The target is Protein yippee-like from Mesangiospermae, possibly a single domain of it.

Target sequence: MGRLYIETVQNSGGEGGEGRVRKIFKCKWCKVEFASYYDILSKDFQGRFGRAYLFRNVVNISLGPSEERLLVSGWHTVCDIYCTSCQQILGWKYEKAYEESQKYKEGMYILEKERMLKEGW

Starting nanobody, numbered sequentially along the chain: QVQLQESGGGLEQPGGSLRLSCATSGVDFIILAMGWYRQAPGKQRELVATFLLEDDIEYADFVEGRFTISRDNAKNTVYLQMNGLRPEDTAVYYCHARIFDKRTKRISDYWGQGTQVTVSS

The two are predicted to dock like this:
Amino acid sequence: MGRLYIETVQNSGGEGGEGRVRKIFKCKWCKVEFASYYDILSKDFQGRFGRAYLFRNVVNISLGPSEERLLVSGWHTVCDIYCTSCQQILGWKYEKAYEESQKYKEGMYILEKERMLKEGW
Amino acid sequence: QVQLQESGGGLEQPGGSLRLSCATSGVDFIILAMGWYRQAPGKQRELVATFLLEDDIEYADFVEGRFTISRDNAKNTVYLQMNGLRPEDTAVYYCHARIFDKRTKRISDYWGQGTQVTVSS
């Protein structure tokens, strides 16, 4: 039997995180955890099928092939991301942004809202 | 670099009202949270009210519906309307922002200089 590494999302609020409700996004299908609410950088993104959120840290995903993609904000190199447990596509990871104003996204993740469930609110 | 400017404190009678404001200035950042903490002499600084991403809001339990946080995104300004003031609300009120710096990709907390609110009988 091969090993399957399923991580638990850390509730990574800043100062004053003690006592905060754990707010987690999970796979809609298999319920593995992906990300903390407190790691969202922006809710103003669009995925292929609706709203998407930009996260600084995401776990329990696997990366697809690197490809160049023309997005609304310009050319990027991205990898699609998939649930490591059930292999459903979730969004993408930014590898490279060609526009200077977009470079903050490099290494960050897009998760599509309709592919996640919320826990803790 | 991010700078916070708060104003609006002062002396008030029990049951009175004050309105605090805090403006954010700077470039190349994303505001992850912005609001107010307070500190009375001899006590620890405590949350009063804060915006999180978009219009998610947290209030401390002691607020009991008396204070309302609001914002004007065009001015990068957050307001705290304080009604039903009590002597125990006496404290220095600090504007707080949790900021993602797009240039460094670091998250930091920033604090204003504080504004005194005093409620006497």

All structures and binding outcomes here were computed, and none was measured.

The first mutant carried L53F in CDR2, where the leucine had rested against target I40 and L41. Its predicted complex appeared less stable than that of the starting design. F53 touched target I40 and K43 and made a backbone hydrogen bond to target Y37, but it left L41, and binder D56 lost its salt bridge to K43. The ring was probably too bulky to sit as leucine had.

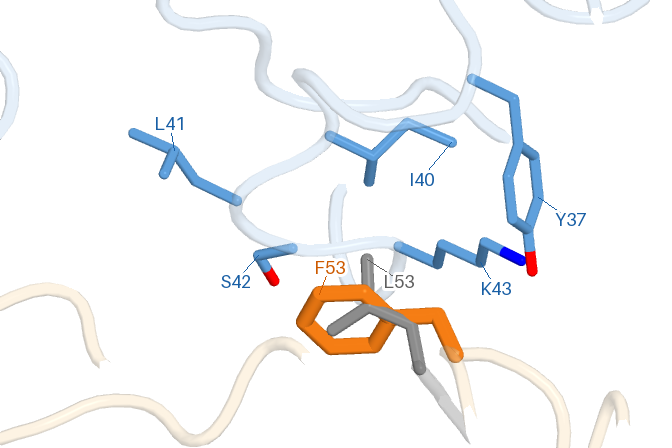
L53F beside target Y37, I40, L41, S42 and K43, with the old side chain gray, the new one orange and target residues blue. Throughout, dashed lines are the polar contacts of just the one model drawn; a bond that most other predictions lack is treated as absent in the text.

E54L, also in CDR2, removed a glutamate that lay against target K43 and formed a salt bridge with R51. Once it was introduced, the predicted interaction weakened sharply, and the binder could not be placed reliably. With the loop as it then stood, an acid beside these basic residues may have helped to anchor it.

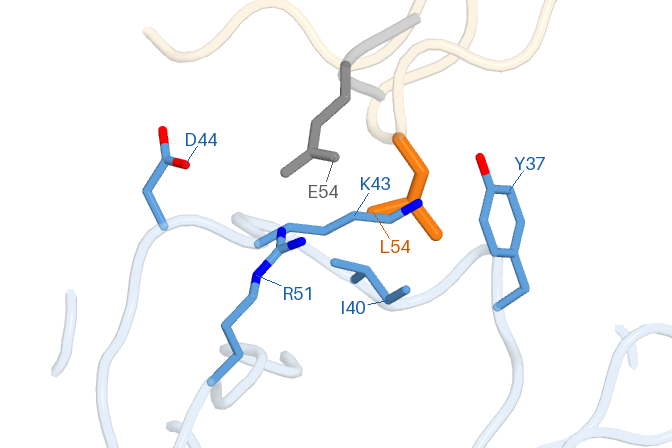
E54L overlaid on the earlier pose, near target K43 and R51.

The next mutant combined L32S, E58N, I107R and D109G. L32 in CDR1 had touched target L41, E58 in CDR2 had paired with R20, and in CDR3, I107 had leaned on R56 while D109 sat near the like-charged E15. With these mutations, the complex was expected to form far less readily. No dependable pose emerged. Lost contacts and a new arginine facing target R56 were plausible causes, but could not be separated.

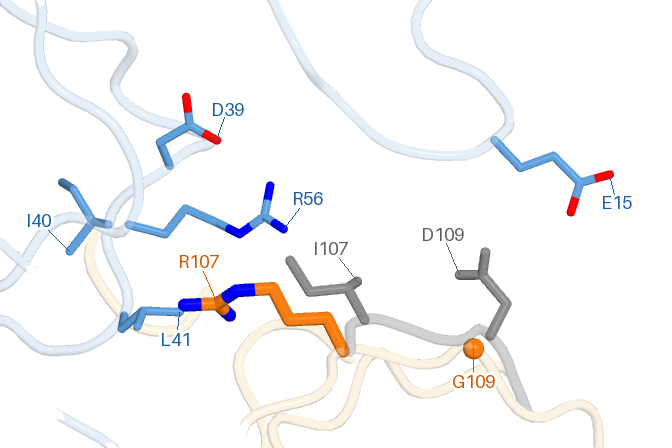
I107R and D109G overlaid on the earlier pose, near target E15, L41 and R56.

E54Q replaced the glutamate beside target K43 and R51 with its neutral amide. The modelled complex appeared far less stable than the starting one, and its arrangement was uncertain. Since glutamine keeps nearly the same shape, the charge seemed to matter in this version of CDR2.

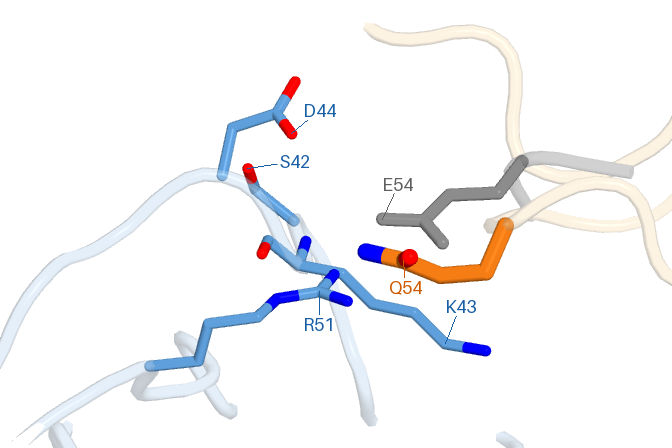
E54Q overlaid on the earlier pose, near target K43 and R51.

E58Y, F100L, K102Y and I107V came together. E58 had paired with target R20, F100 in CDR3 had nestled among L41, Y104 and M108, K102 had lain on Y104, and I107 on R56. Once they were introduced, predicted binding weakened greatly, leaving no trustworthy pose. Shrinking F100 may have left a hydrophobic gap, though the lost acid or the other mutations could also have been responsible.

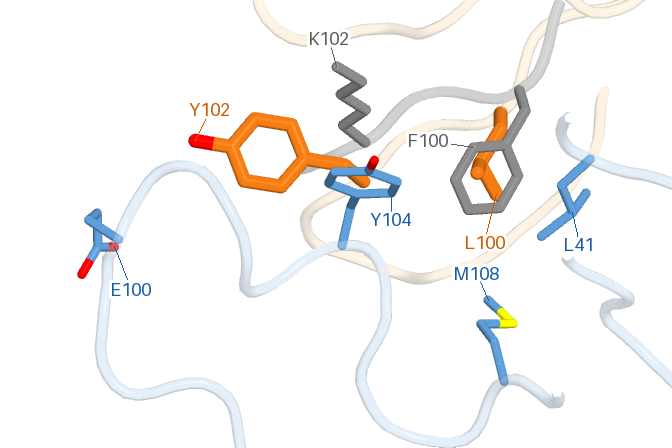
F100L and K102Y with target L41, E100, Y104 and M108.

Another mutant carried L32H, L52I, R98Q and F100S. The original residues had touched target L41, Y37, G13 and the L41/Y104/M108 patch, respectively. This complex was predicted to form far less readily, and no settled binding mode was found. Polar replacements at 32 and 100 probably suited the greasy surface around L41 poorly, but neither was tested alone.

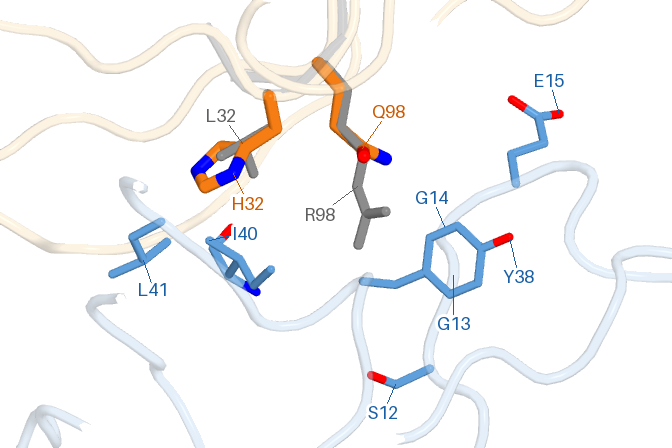
R98Q and L32H overlaid on the earlier pose, near target G13, Y38, I40 and L41.

E58G removed the side chain that formed a salt bridge with target R20. Carrying it, the computed complex appeared far less stable and had no reliable geometry. This single mutation suggested that the glutamate was an anchor, although glycine may also have loosened the backbone.

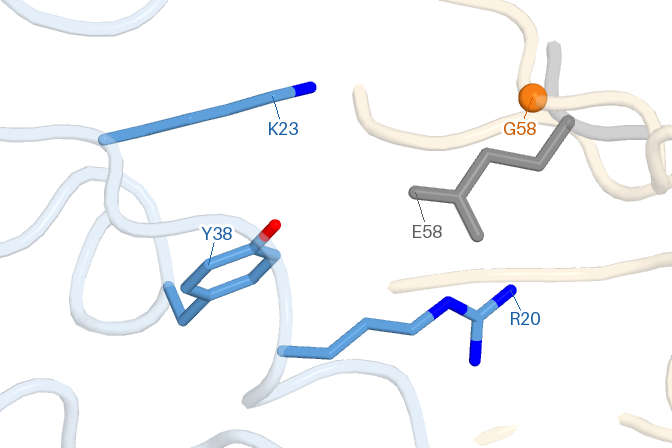
E58G with target R20, K23 and Y38.

L53I changed only the branching of the side chain on target I40 and L41. Once it was introduced, the predicted interaction strengthened, making this the best design so far. I53 kept those contacts and also reached target Y37 and K43, while binder E54 lost its salt bridge to R51. The compact, β-branched side chain apparently fitted this surface well enough to outweigh that loss.

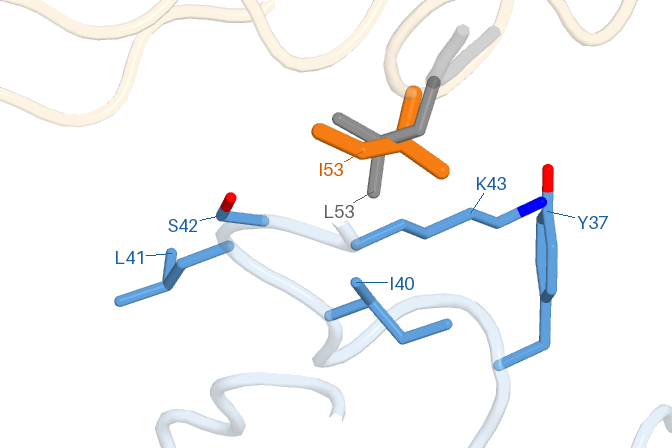
L53I with target Y37, I40, L41, S42 and K43.

On that background, K102L replaced the CDR3 lysine lying against target Y104. The complex was expected to form less readily, so the mutation was set aside. Leucine still touched Y104, and the binder's framework Y37 gained a hydrogen bond to target R20. These contacts did not explain the decline.

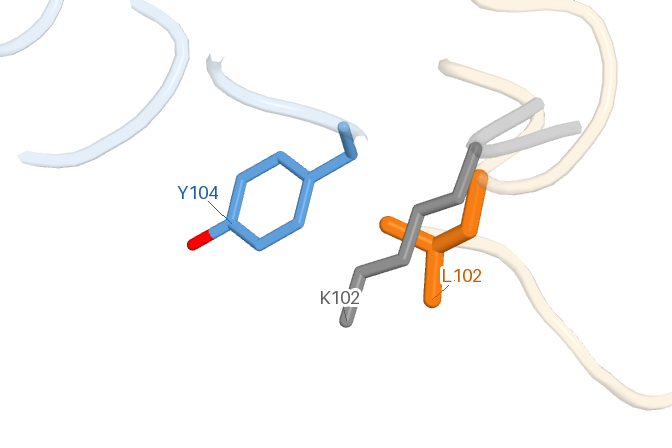
K102L beside target Y104.

D28G, E54L, K102L and K105R were then added together to the L53I design. D28 in CDR1 had no consistent contact, and E54 now touched target K43 and hydrogen-bonded to its backbone. K102 and K105 both lay on Y104, with K105 also bonding to the E106 backbone. Carrying these mutations, the modelled complex appeared more stable, and the mutant became the best design so far.

L54 settled among target Y37, I40, K43 and Y53, with a backbone hydrogen bond to Y37. L102 and R105 kept their predecessors' contacts, and G28 still had no steady partner. Binder D56 gained a salt bridge to target K23 and packing on target Y37, while binder Y37, R98 and D109 lost hydrogen bonds to the target backbone at G16, S12 and E15. E54L had failed in the starting design, but I53 had since displaced the R51 salt bridge, perhaps freeing position 54 for hydrophobic packing. No single mutation could be credited.

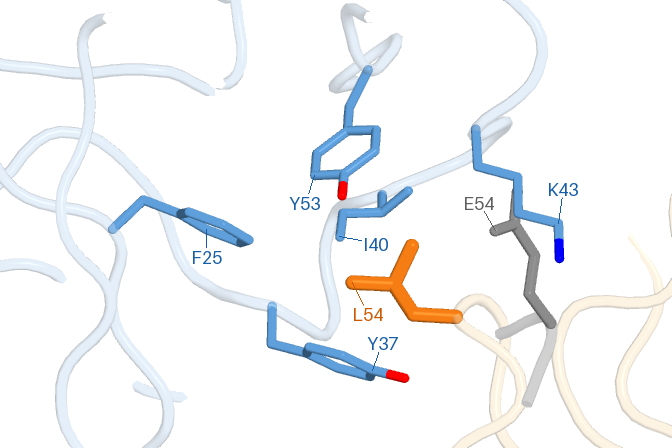
E54L, with the old binder overlaid on the new pose, among target F25, Y37, I40, K43 and Y53.

The following mutant carried L32N, I53L, D56Q and R105K. L32 had touched target L41, I53 had touched Y37 and I40, D56 had bonded to K23 and Y37, and R105 had engaged Y104 and E106. With these mutations, predicted binding weakened sharply. N32 traded its L41 contact for a hydrogen bond to the I40 backbone, L53 no longer packed against target Y37, and Q56 kept only its packing there. K105 added target M108, but binder D55 lost a salt bridge to K43. Poorer hydrophobic fit and lost charge pairing probably both contributed.

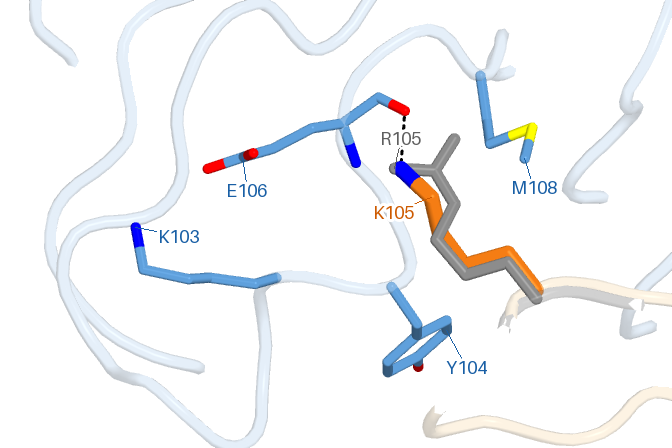
R105K with target K103, Y104, E106 and M108.

D55G and D109N removed two acids: D55 in CDR2 had paired with target K43, and D109 had sat close to the negatively charged E15. The complex was expected to form more readily, and this became the best design so far. G55 only grazed target Y37, and N109 only grazed E15. Binder Y37 gained contacts with target G16 and E18, and L52 with Y38. D56 and E58 lost their salt bridges to K23 and R20, with E58 now pairing with K23 instead. Relief of repulsion near E15 was a likely benefit, though glycine may also have let CDR2 settle differently.

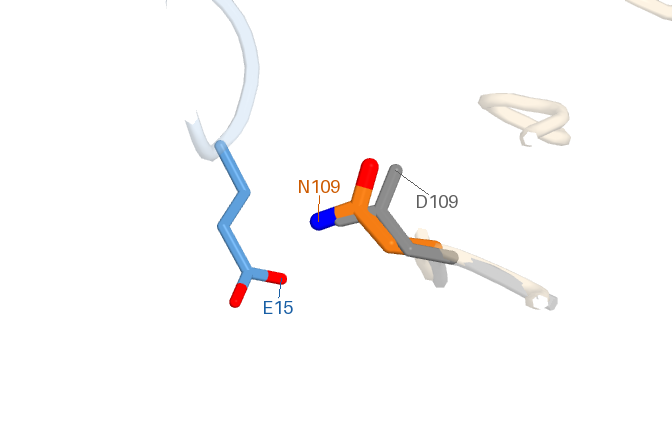
D109N beside target E15.

I53P and R105K altered an isoleucine resting on target Y37, I40 and S42 and an arginine engaging Y104 and the E106 backbone. Carrying both, the predicted complex appeared far less stable than the best design so far. P53 lost S42, binder Y37 and E58 lost hydrogen bonds to target E18 and G19, and D56 no longer packed against target Y37. K105 kept the arginine's contacts and added K103 and M108, so distortion of CDR2 by proline seemed the likelier cause, though it was not isolated.

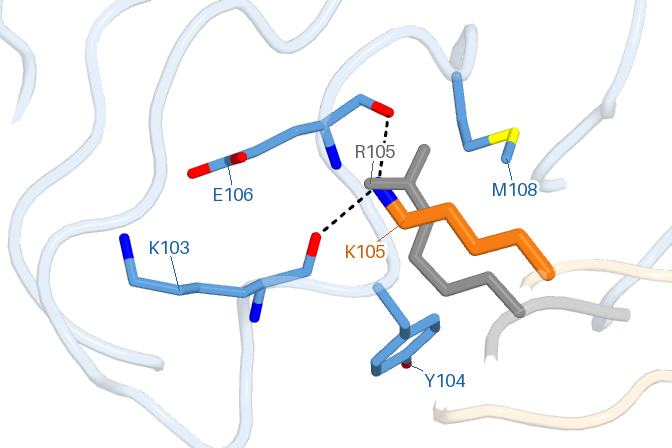
R105K among target K103, Y104, E106 and M108.

L32W, E58R, R98F and R105Y came next. L32 had touched target L41, E58 had bonded to G19, K23 and Y38, R98 had bonded to the Y38 backbone near R56, and R105 had engaged Y104 and E106. Once they were introduced, the computed interaction weakened greatly and no credible pose remained. Reversing the charge beside target K23 and R20 was probably unfavorable, and the new rings may have crowded the interface.

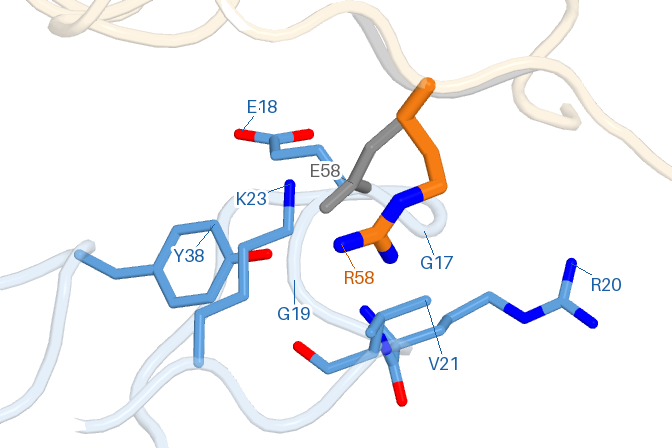
E58R overlaid on the earlier pose, near target G19, R20, K23 and Y38.

I53Q and E58W replaced the isoleucine on target Y37, I40 and S42 and the glutamate bonded to G19, K23 and Y38. This complex was predicted to form far less readily. Q53 gained a hydrogen bond to the Y38 backbone but lost S42, and W58 merely rested on G17 and E18. Binder Y37 and L52 lost their recently gained contacts. The missing acid was a likely cause, in line with E58G, although glutamine may have shared the blame.

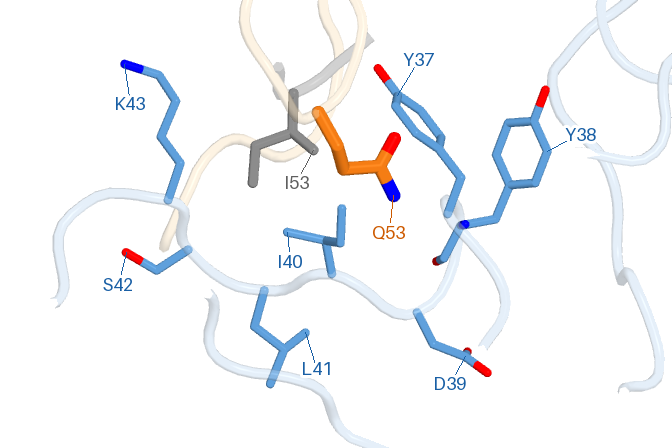
I53Q with target Y37, Y38, I40 and S42.

The best design overall carried D28G, L53I, E54L, D55G, K102L, K105R and D109N. It was predicted to bind far better than the starting design, with a confidently modelled interface.

Final sequence: QVQLQESGGGLEQPGGSLRLSCATSGVGFIILAMGWYRQAPGKQRELVATFLILGDIEYADFVEGRFTISRDNAKNTVYLQMNGLRPEDTAVYYCHARIFDLRTRRISNYWGQGTQVTVSS

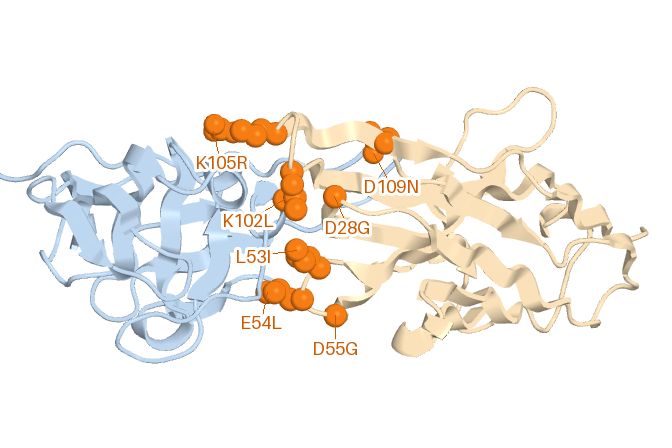
The final complex, with the target pale blue, the binder pale orange and the mutated side chains as orange spheres.

The predictions favored aliphatic CDR2 residues against target Y37, Y38 and I40: leucine at 52, isoleucine at 53 and, in the company of I53 and other mutations, leucine at 54. Isoleucine at 53 was the only gain traced to one mutation. They also favored keeping L32 and F100 on target L41, with F100 reaching Y104 and M108, although both were changed only in combinations. Target Y104 accepted L102 and R105 in the improved designs, but K102L alone was unfavorable.

Among polar positions, the predictions favored glutamate at 58, facing target R20 or K23, since every mutant lacking it fared far worse. D56 bonded to target Y37 and W121, and a neutral residue at 109 seemed to suit the nearby E15. They argued against phenylalanine at 53 and against removing E54 from the starting loop on its own, and less directly against proline or glutamine at 53 and polar residues at 32 or 100.